Side-chain replacements in a minibinder against a Planctomycetota major exported protein

The surface covered by the binder consisted mainly of β-strands and adjoining loops of the major exported protein from Planctomycetota, possibly represented here by a single domain. Against it lay a 64-residue minibinder of two helices joined by a loop. All structures and effects on binding were computed, not measured.

Target sequence: MAAYIKFDGVDGECLDKDHKKWSDLLSFSQGVHKPGGGATGSTRRRGDTILEDIQCVKELDKSSPKIAEAVCKGKVFPKVEIELTASYTDAGRVTYYRYELKNVSVTSYQIGGAGQADDVPTENFSLNFEEIKVTYTENDSAGKKKGNVEYSWKVEEGES

Starting binder: SARRRRLERFLREHRRKAAEWRELARENERNGGRNPEVPPEFARLVFRIHRDAARGLAAELRRS

Folding the sequences together gives this model.
Amino acid sequence: MAAYIKFDGVDGECLDKDHKKWSDLLSFSQGVHKPGGGATGSTRRRGDTILEDIQCVKELDKSSPKIAEAVCKGKVFPKVEIELTASYTDAGRVTYYRYELKNVSVTSYQIGGAGQADDVPTENFSLNFEEIKVTYTENDSAGKKKGNVEYSWKVEEGES
Amino acid sequence: SARRRRLERFLREHRRKAAEWRELARENERNGGRNPEVPPEFARLVFRIHRDAARGLAAELRRS
């Protein structure tokens, strides 16, 4: 699976022909949890599900200073996009996943490398968002688009 | 190797997240959609994303 990320107004160094000026993404993670766990006497608000910030890992590129600066300045990006290409299925299909995040804050940023550095250092950062849209696109064996399934989720942030 | 250990770490993370999202989807189905903040279909989609990422990493590690 190949993954790519694009911050609105920020150019990366991706060389993939379909993702020029994006950045390669090494990994991402979307988390979810419930505060307090399962309670007796059940009220849904006590078990409200929390979408965690999306965690990202990428190699340093020319977008990196802008991402780090965004933490310091509290910048809100109107849009951040993540695209994922899945491997062929046995039927030869190519499956695409797309995240569109709206009103995105970078809530953490770390540069780090393993003690056995292979190449370019990596960075880790967290994305907080007000709205997420996830699109699943399936193509047939000829690469033609078969259809989309979309889900949108508006995250209401509490006062903190 | 450092590269292999990095890929193994990503694989474990994707598997863990896939399991978390699968369980959330099952919970929300059992509750009849009583948790309106994460619909079961959305949770299943995020599960599939992490599952597919894990499958790709496992295949890559097998070829190494």

Each mutant was made from, and compared with, the incumbent, the best design up to that point.

1. Versus the incumbent, Phe42Lys with Ile49Trp was predicted to bind far worse. In the second helix, Phe42 had rested on the target's Ile132, Val134 and Tyr151, and Ile49 on its Phe28, Tyr97 and Tyr99. The mutant could not be placed reliably, but a charge in one nonpolar site and a bulky ring in the other were both plausible liabilities.

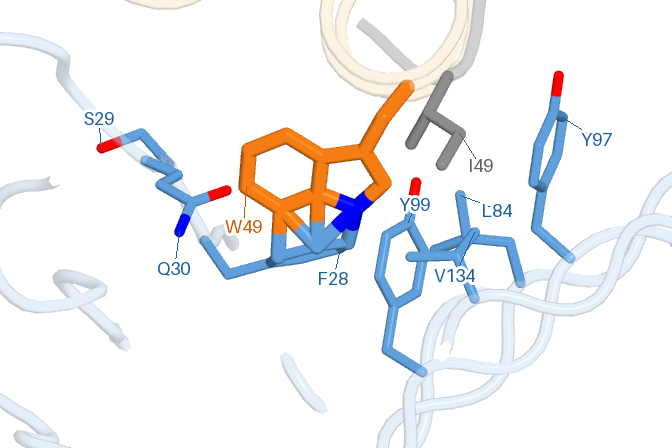
Ile49Trp near target Phe28, Tyr97 and Tyr99, with the old side chain gray, the new one orange and target residues blue. Each close-up shows one of several predicted models, with close polar atoms joined by dashes; the text follows the consensus of the predictions, so the two can differ.

2. For Glu37Asp with Ile49Leu, predicted binding deteriorated. Glu37, in the binder's loop, had touched the target's Trp153 and similarly charged Asp48. Both replacements were conservative, yet no dependable binding geometry emerged. Reach at position 37 or side-chain branching at 49 may have mattered.

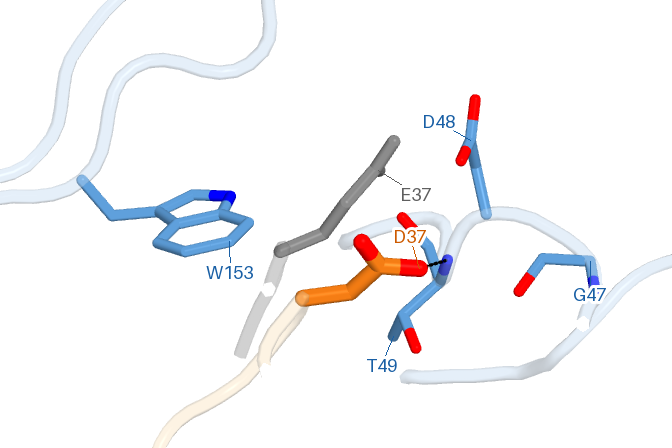
Glu37Asp near target Asp48, Thr49 and Trp153.

3. The Trp21Val and Val38Trp mutant was expected to bind the target far worse. Trp21, in the first helix, had hydrogen-bonded to the backbone of target Gln30 and covered Gly31, Val32 and Leu51, while Val38 in the loop had met target Thr49 and Trp153. The mutant's position was uncertain, but valine could supply neither that bond nor the ring's broad surface.

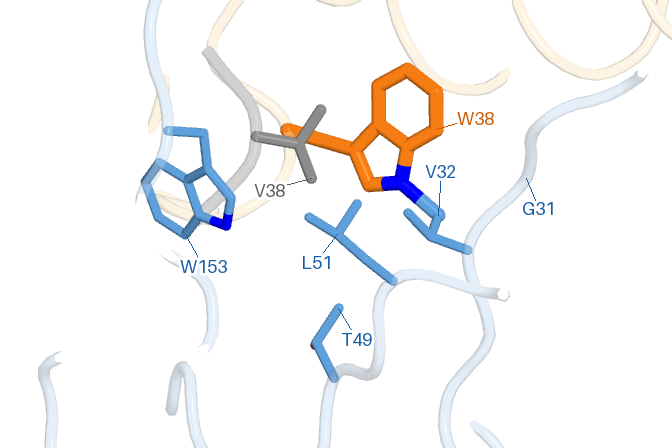
Val38Trp near target Thr49, Leu51 and Trp153.

4. Following Glu20Gln and Ala53Ile, predicted binding was enhanced, and both were carried forward. In the first helix, Glu20 had only grazed target Val32, whereas glutamine packed against it and hydrogen-bonded to its backbone. In the second, Ala53 had touched target Met1, whereas isoleucine reached Phe28 and Leu84. Either the amide or the added hydrophobic bulk could have offset the loss of a salt bridge from binder Lys17 to target Glu52.

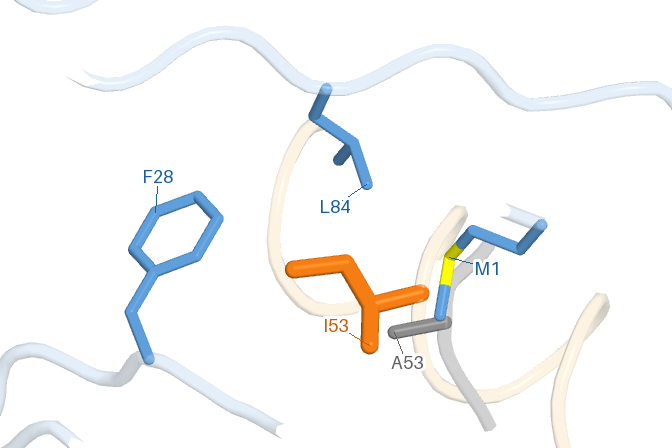
Ala53Ile near target Met1, Phe28 and Leu84.

5. Against the new incumbent, Gln20Phe with Ile53Tyr was predicted to bind much worse. Phenylalanine still touched target Val32 but could not hydrogen-bond to it. Tyrosine kept target Phe28 and Leu84, adding Met1 and a bond to the Leu26 backbone. Binder His14 and Lys17, however, lost contact with target Ser29, suggesting that the larger rings had disturbed the seating of the first helix.

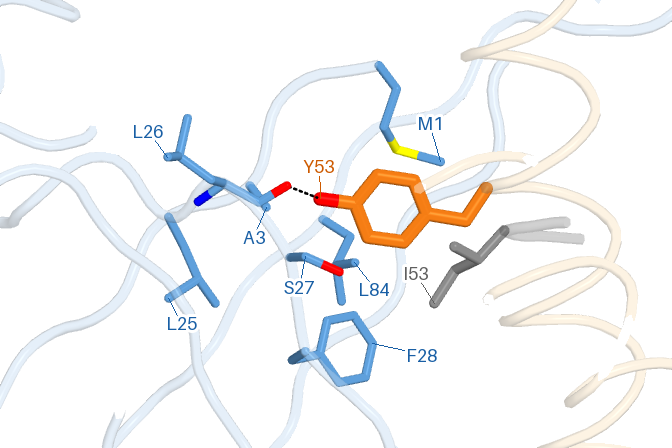
Ile53Tyr near target Met1, Leu26, Phe28 and Leu84.

6. With Phe10His and Asp52Glu, computed binding deteriorated sharply. Phe10, in the first helix, had lain on the target's Leu26, Ser27 and Val57, and Asp52, in the second, had hydrogen-bonded to its Tyr97. With no trustworthy model of the complex, a more polar ring and an overlong acid remained equally possible causes.

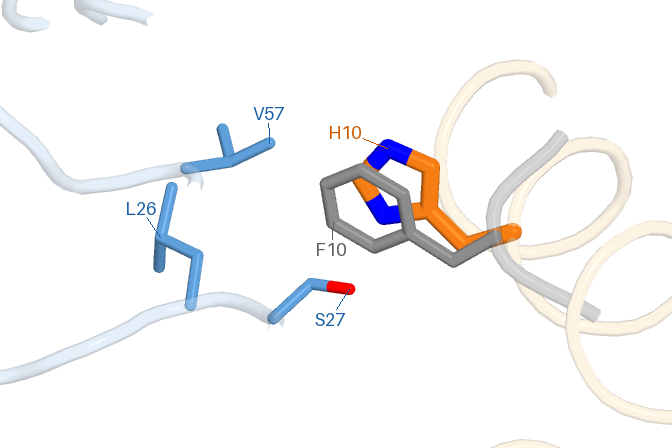
Phe10His near target Leu26, Ser27 and Val57.

7. The Val38Ile and Val46Phe mutant was predicted to bind the target better and became the incumbent. Isoleucine kept the loop's contacts with target Thr49 and Trp153 and added Leu51. Val46, in the second helix, had scarcely reached target Gln30 and Tyr99, whereas phenylalanine settled against Tyr99 and Ile132. Both probably filled spare nonpolar space, although their contributions were not separated.

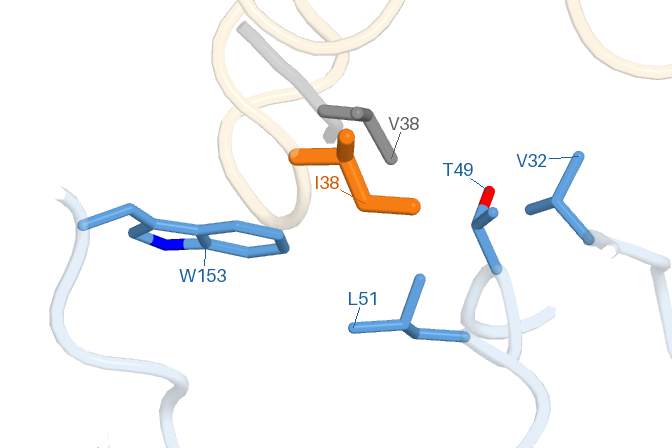
Val38Ile near target Thr49, Leu51 and Trp153.

8. After Ala2Gly and Arg3Val, modelled binding was reduced. At the binder's N-terminus, position 2 exchanged a glancing contact with target Ala117 for one with Asp118, and position 3 had no steady partner in either form. Both new residues favor helices less, and fraying might explain why binder Glu13 lost its hydrogen bond to target Ser29.

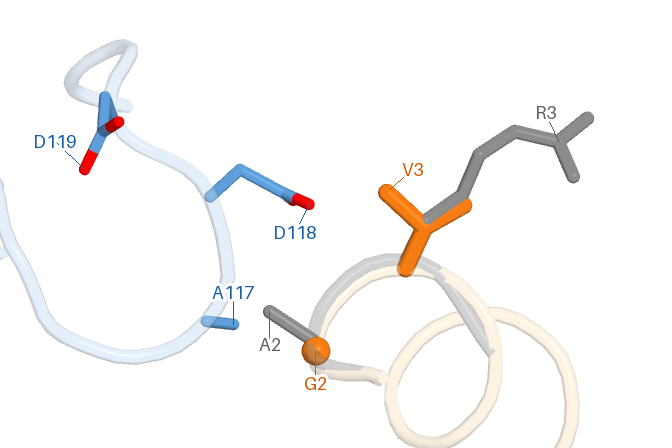
Ala2Gly and Arg3Val near target Ala117, Asp118 and Asp119.

9. Relative to the incumbent, Phe10Met with Gln20Leu was expected to bind far worse. Methionine retained target Leu26 and Ser27 but lost Val57, and leucine gave up the bond to the target's Val32 backbone without finding another partner. Hydrogen bonds from binder Glu13 and Glu37 also disappeared. Hydrophobicity alone seemed insufficient to replace the ring, the amide or both.

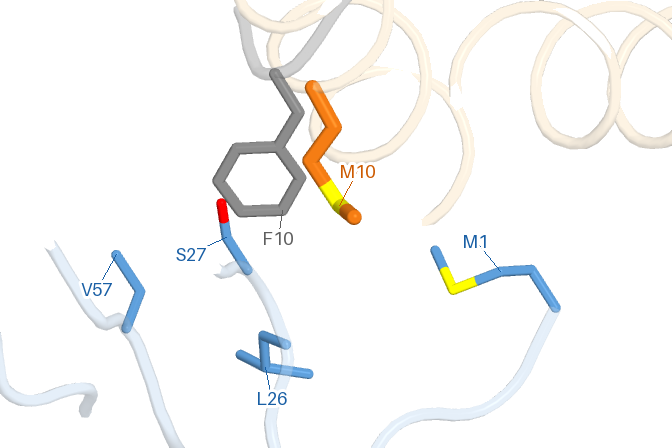
Phe10Met near target Leu26, Ser27 and Val57.

10. For Ile49His with His50Gln, predicted binding deteriorated greatly. Histidine at 49 kept target Tyr97 and Tyr99, hydrogen-bonded to the latter, and added Phe28 and Leu84. Gln50, however, merely brushed target Ser29 and Gln30, losing the packing of His50 and its bond to the Gln30 backbone. That loss, or the cost of burying a polar ring at 49, may have outweighed the new contacts.

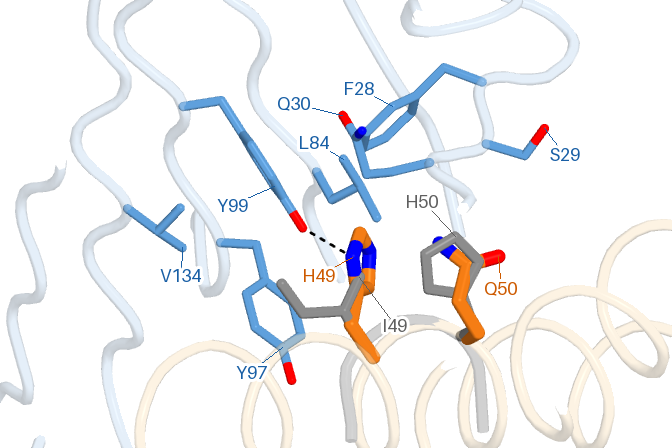
Ile49His and His50Gln near target Phe28, Ser29, Gln30, Tyr97 and Tyr99.

11. The Asn35Asp and Phe42Met mutant was computed to bind the target worse. Position 35 in the loop, previously unpartnered, formed a salt bridge with target Lys34, but binder Glu27 lost its own bridge to that lysine. Of the target's Ile132, Tyr151, Ser152 and Trp153, all touched by Phe42, methionine kept only Trp153. The mutant thus appeared to swap one ion pair for another while shedding aromatic packing.

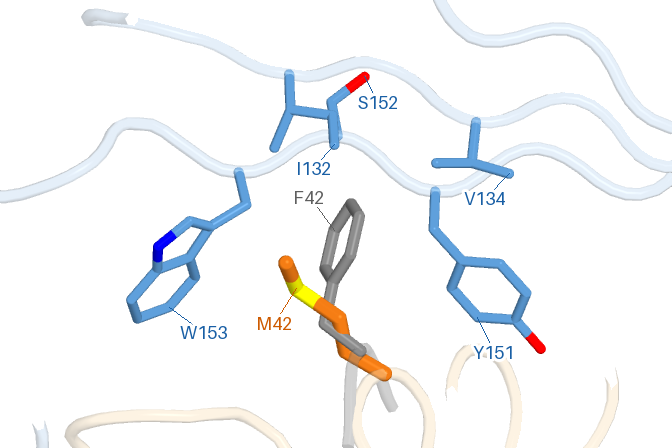
Phe42Met near target Ile132, Tyr151, Ser152 and Trp153.

12. Following His14Phe and Glu27Lys, predicted binding was greatly reduced. In the first helix, phenylalanine lay against target Phe28 and Ser29 but lacked the histidine's hydrogen bond to the Phe28 backbone. Lysine at 27 replaced the salt bridge to target Lys34 with a pairing of like charges. Either change could have been costly.

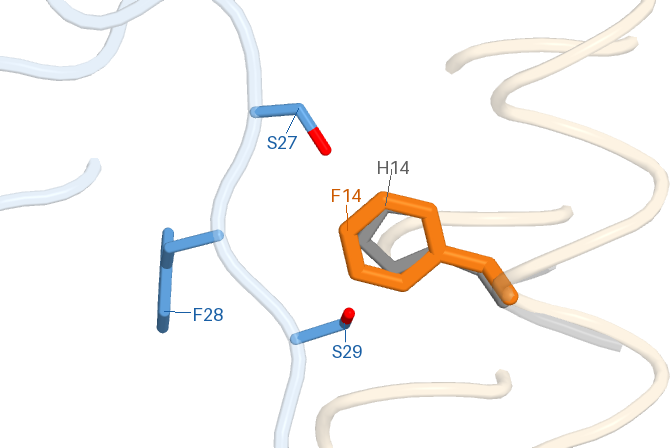
His14Phe near target Ser27, Phe28 and Ser29.

13. Versus the incumbent, Ala2Glu with Gln20Phe was predicted to bind far worse, and its placement was unreliable. Ala2 had hardly touched target Ala117, whereas Gln20 had bonded to the target's Val32 backbone. As in mutants 5 and 9, removal of the amide accompanied a large decline, which implicated it, although it was never replaced alone.

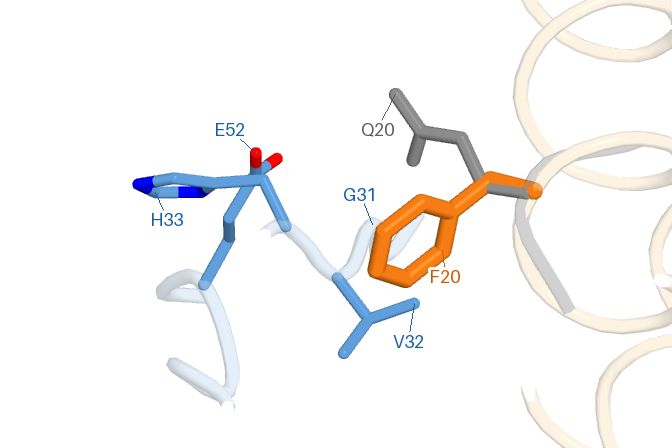
Gln20Phe, laid onto the earlier design's pose, near target Gly31, Val32, His33 and Glu52.

14. With Glu41Leu and Phe46Trp, expected binding deteriorated markedly. Position 41, early in the second helix, touched target Tyr151 in both forms. Tryptophan at 46 kept target Tyr99 and gained Phe28 and a hydrogen bond to Gln30, but left Ile132. The larger ring may have fitted poorly, though the loss of charge at 41 could also have contributed.

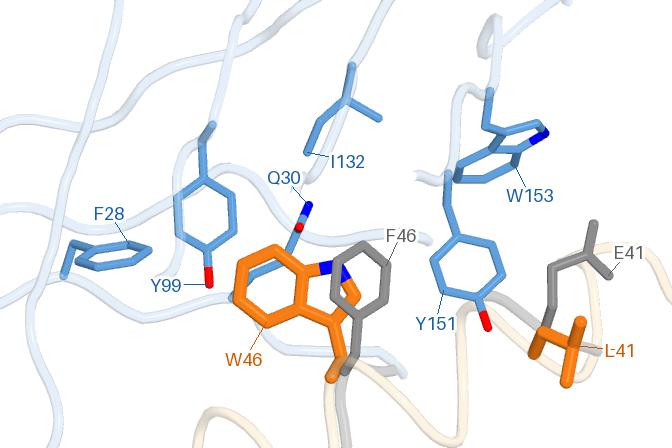
Phe46Trp and Glu41Leu near target Phe28, Gln30, Tyr99, Ile132 and Tyr151.

15. The Asn28Tyr and Pro36Ala mutant was predicted to bind the target better, and both replacements were retained. Neither position 28 in the first helix nor 36 in the loop made steady target contact, before or after, so direct contacts did not explain the gain. Binder Glu37 shifted its packing from target Asp48 to Gly47, perhaps because the loop relaxed without proline.

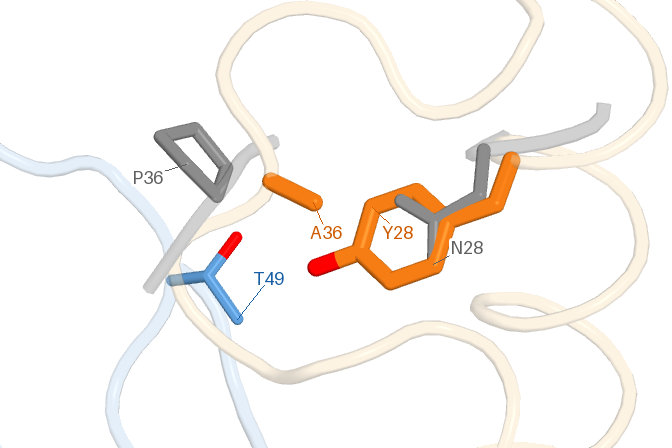
Asn28Tyr and Pro36Ala, with target Thr49.

16. Following His14Phe and Arg48Val, modelled binding was greatly reduced. Phenylalanine again touched target Phe28 and Ser29 without the backbone hydrogen bond. In the second helix, Arg48 had only skimmed target Tyr97 and Tyr151, and valine skimmed Tyr97 alone. The parallel with mutant 12 pointed to the loss of histidine, although valine may also have weakened the helix.

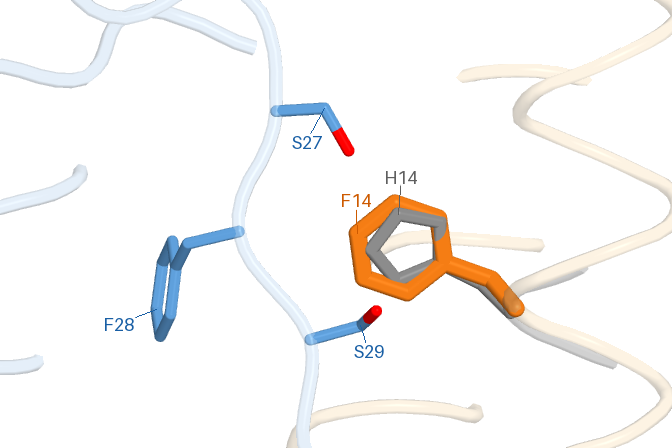
His14Phe near target Ser27, Phe28 and Ser29.

The best design was mutant 15, which carried Glu20Gln, Asn28Tyr, Pro36Ala, Val38Ile, Val46Phe and Ala53Ile. It was predicted to bind far better than the starting binder, with a confidently modelled interface.

Final binder: SARRRRLERFLREHRRKAAQWRELAREYERNGGRNAEIPPEFARLFFRIHRDIARGLAAELRRS

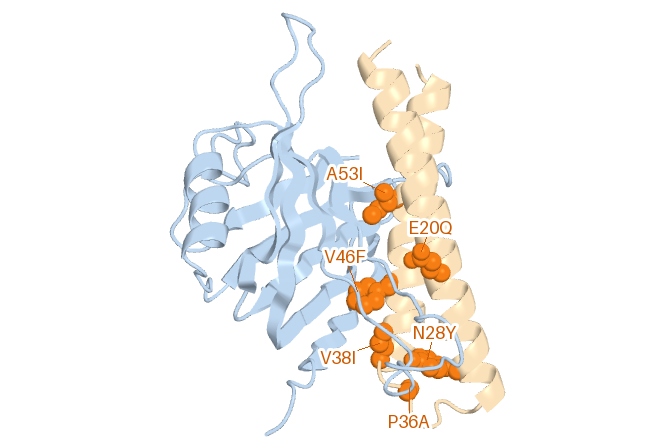
The final complex, with the target pale blue, the binder pale orange and side chains that differ from the start as orange spheres.

Although paired replacements left individual contributions uncertain, the predictions favored hydrogen-bonding side chains along the target's exposed backbone. Binder His14 bonded to target Phe28, Trp21 and His50 to target Gln30, and Gln20 to target Val32. An acid at binder position 27 complemented target Lys34, and Asp52 paired with target Tyr97.

Elsewhere the predictions favored closely fitted hydrophobic residues. Phenylalanine suited binder position 10 over target Leu26 and Val57, position 42 over Ile132, Tyr151 and Trp153, and position 46 over Tyr99 and Ile132. Isoleucine suited binder position 38 beside target Leu51 and Trp153, position 49 beside Tyr97 and Tyr99, and position 53 beside Phe28 and Leu84. The models argued against purely nonpolar residues at 14 and 20, a positive charge at 27, replacement of the phenylalanines at 10 and 42, and oversized rings at 38, 46, 49 and 53, even where such rings added contacts.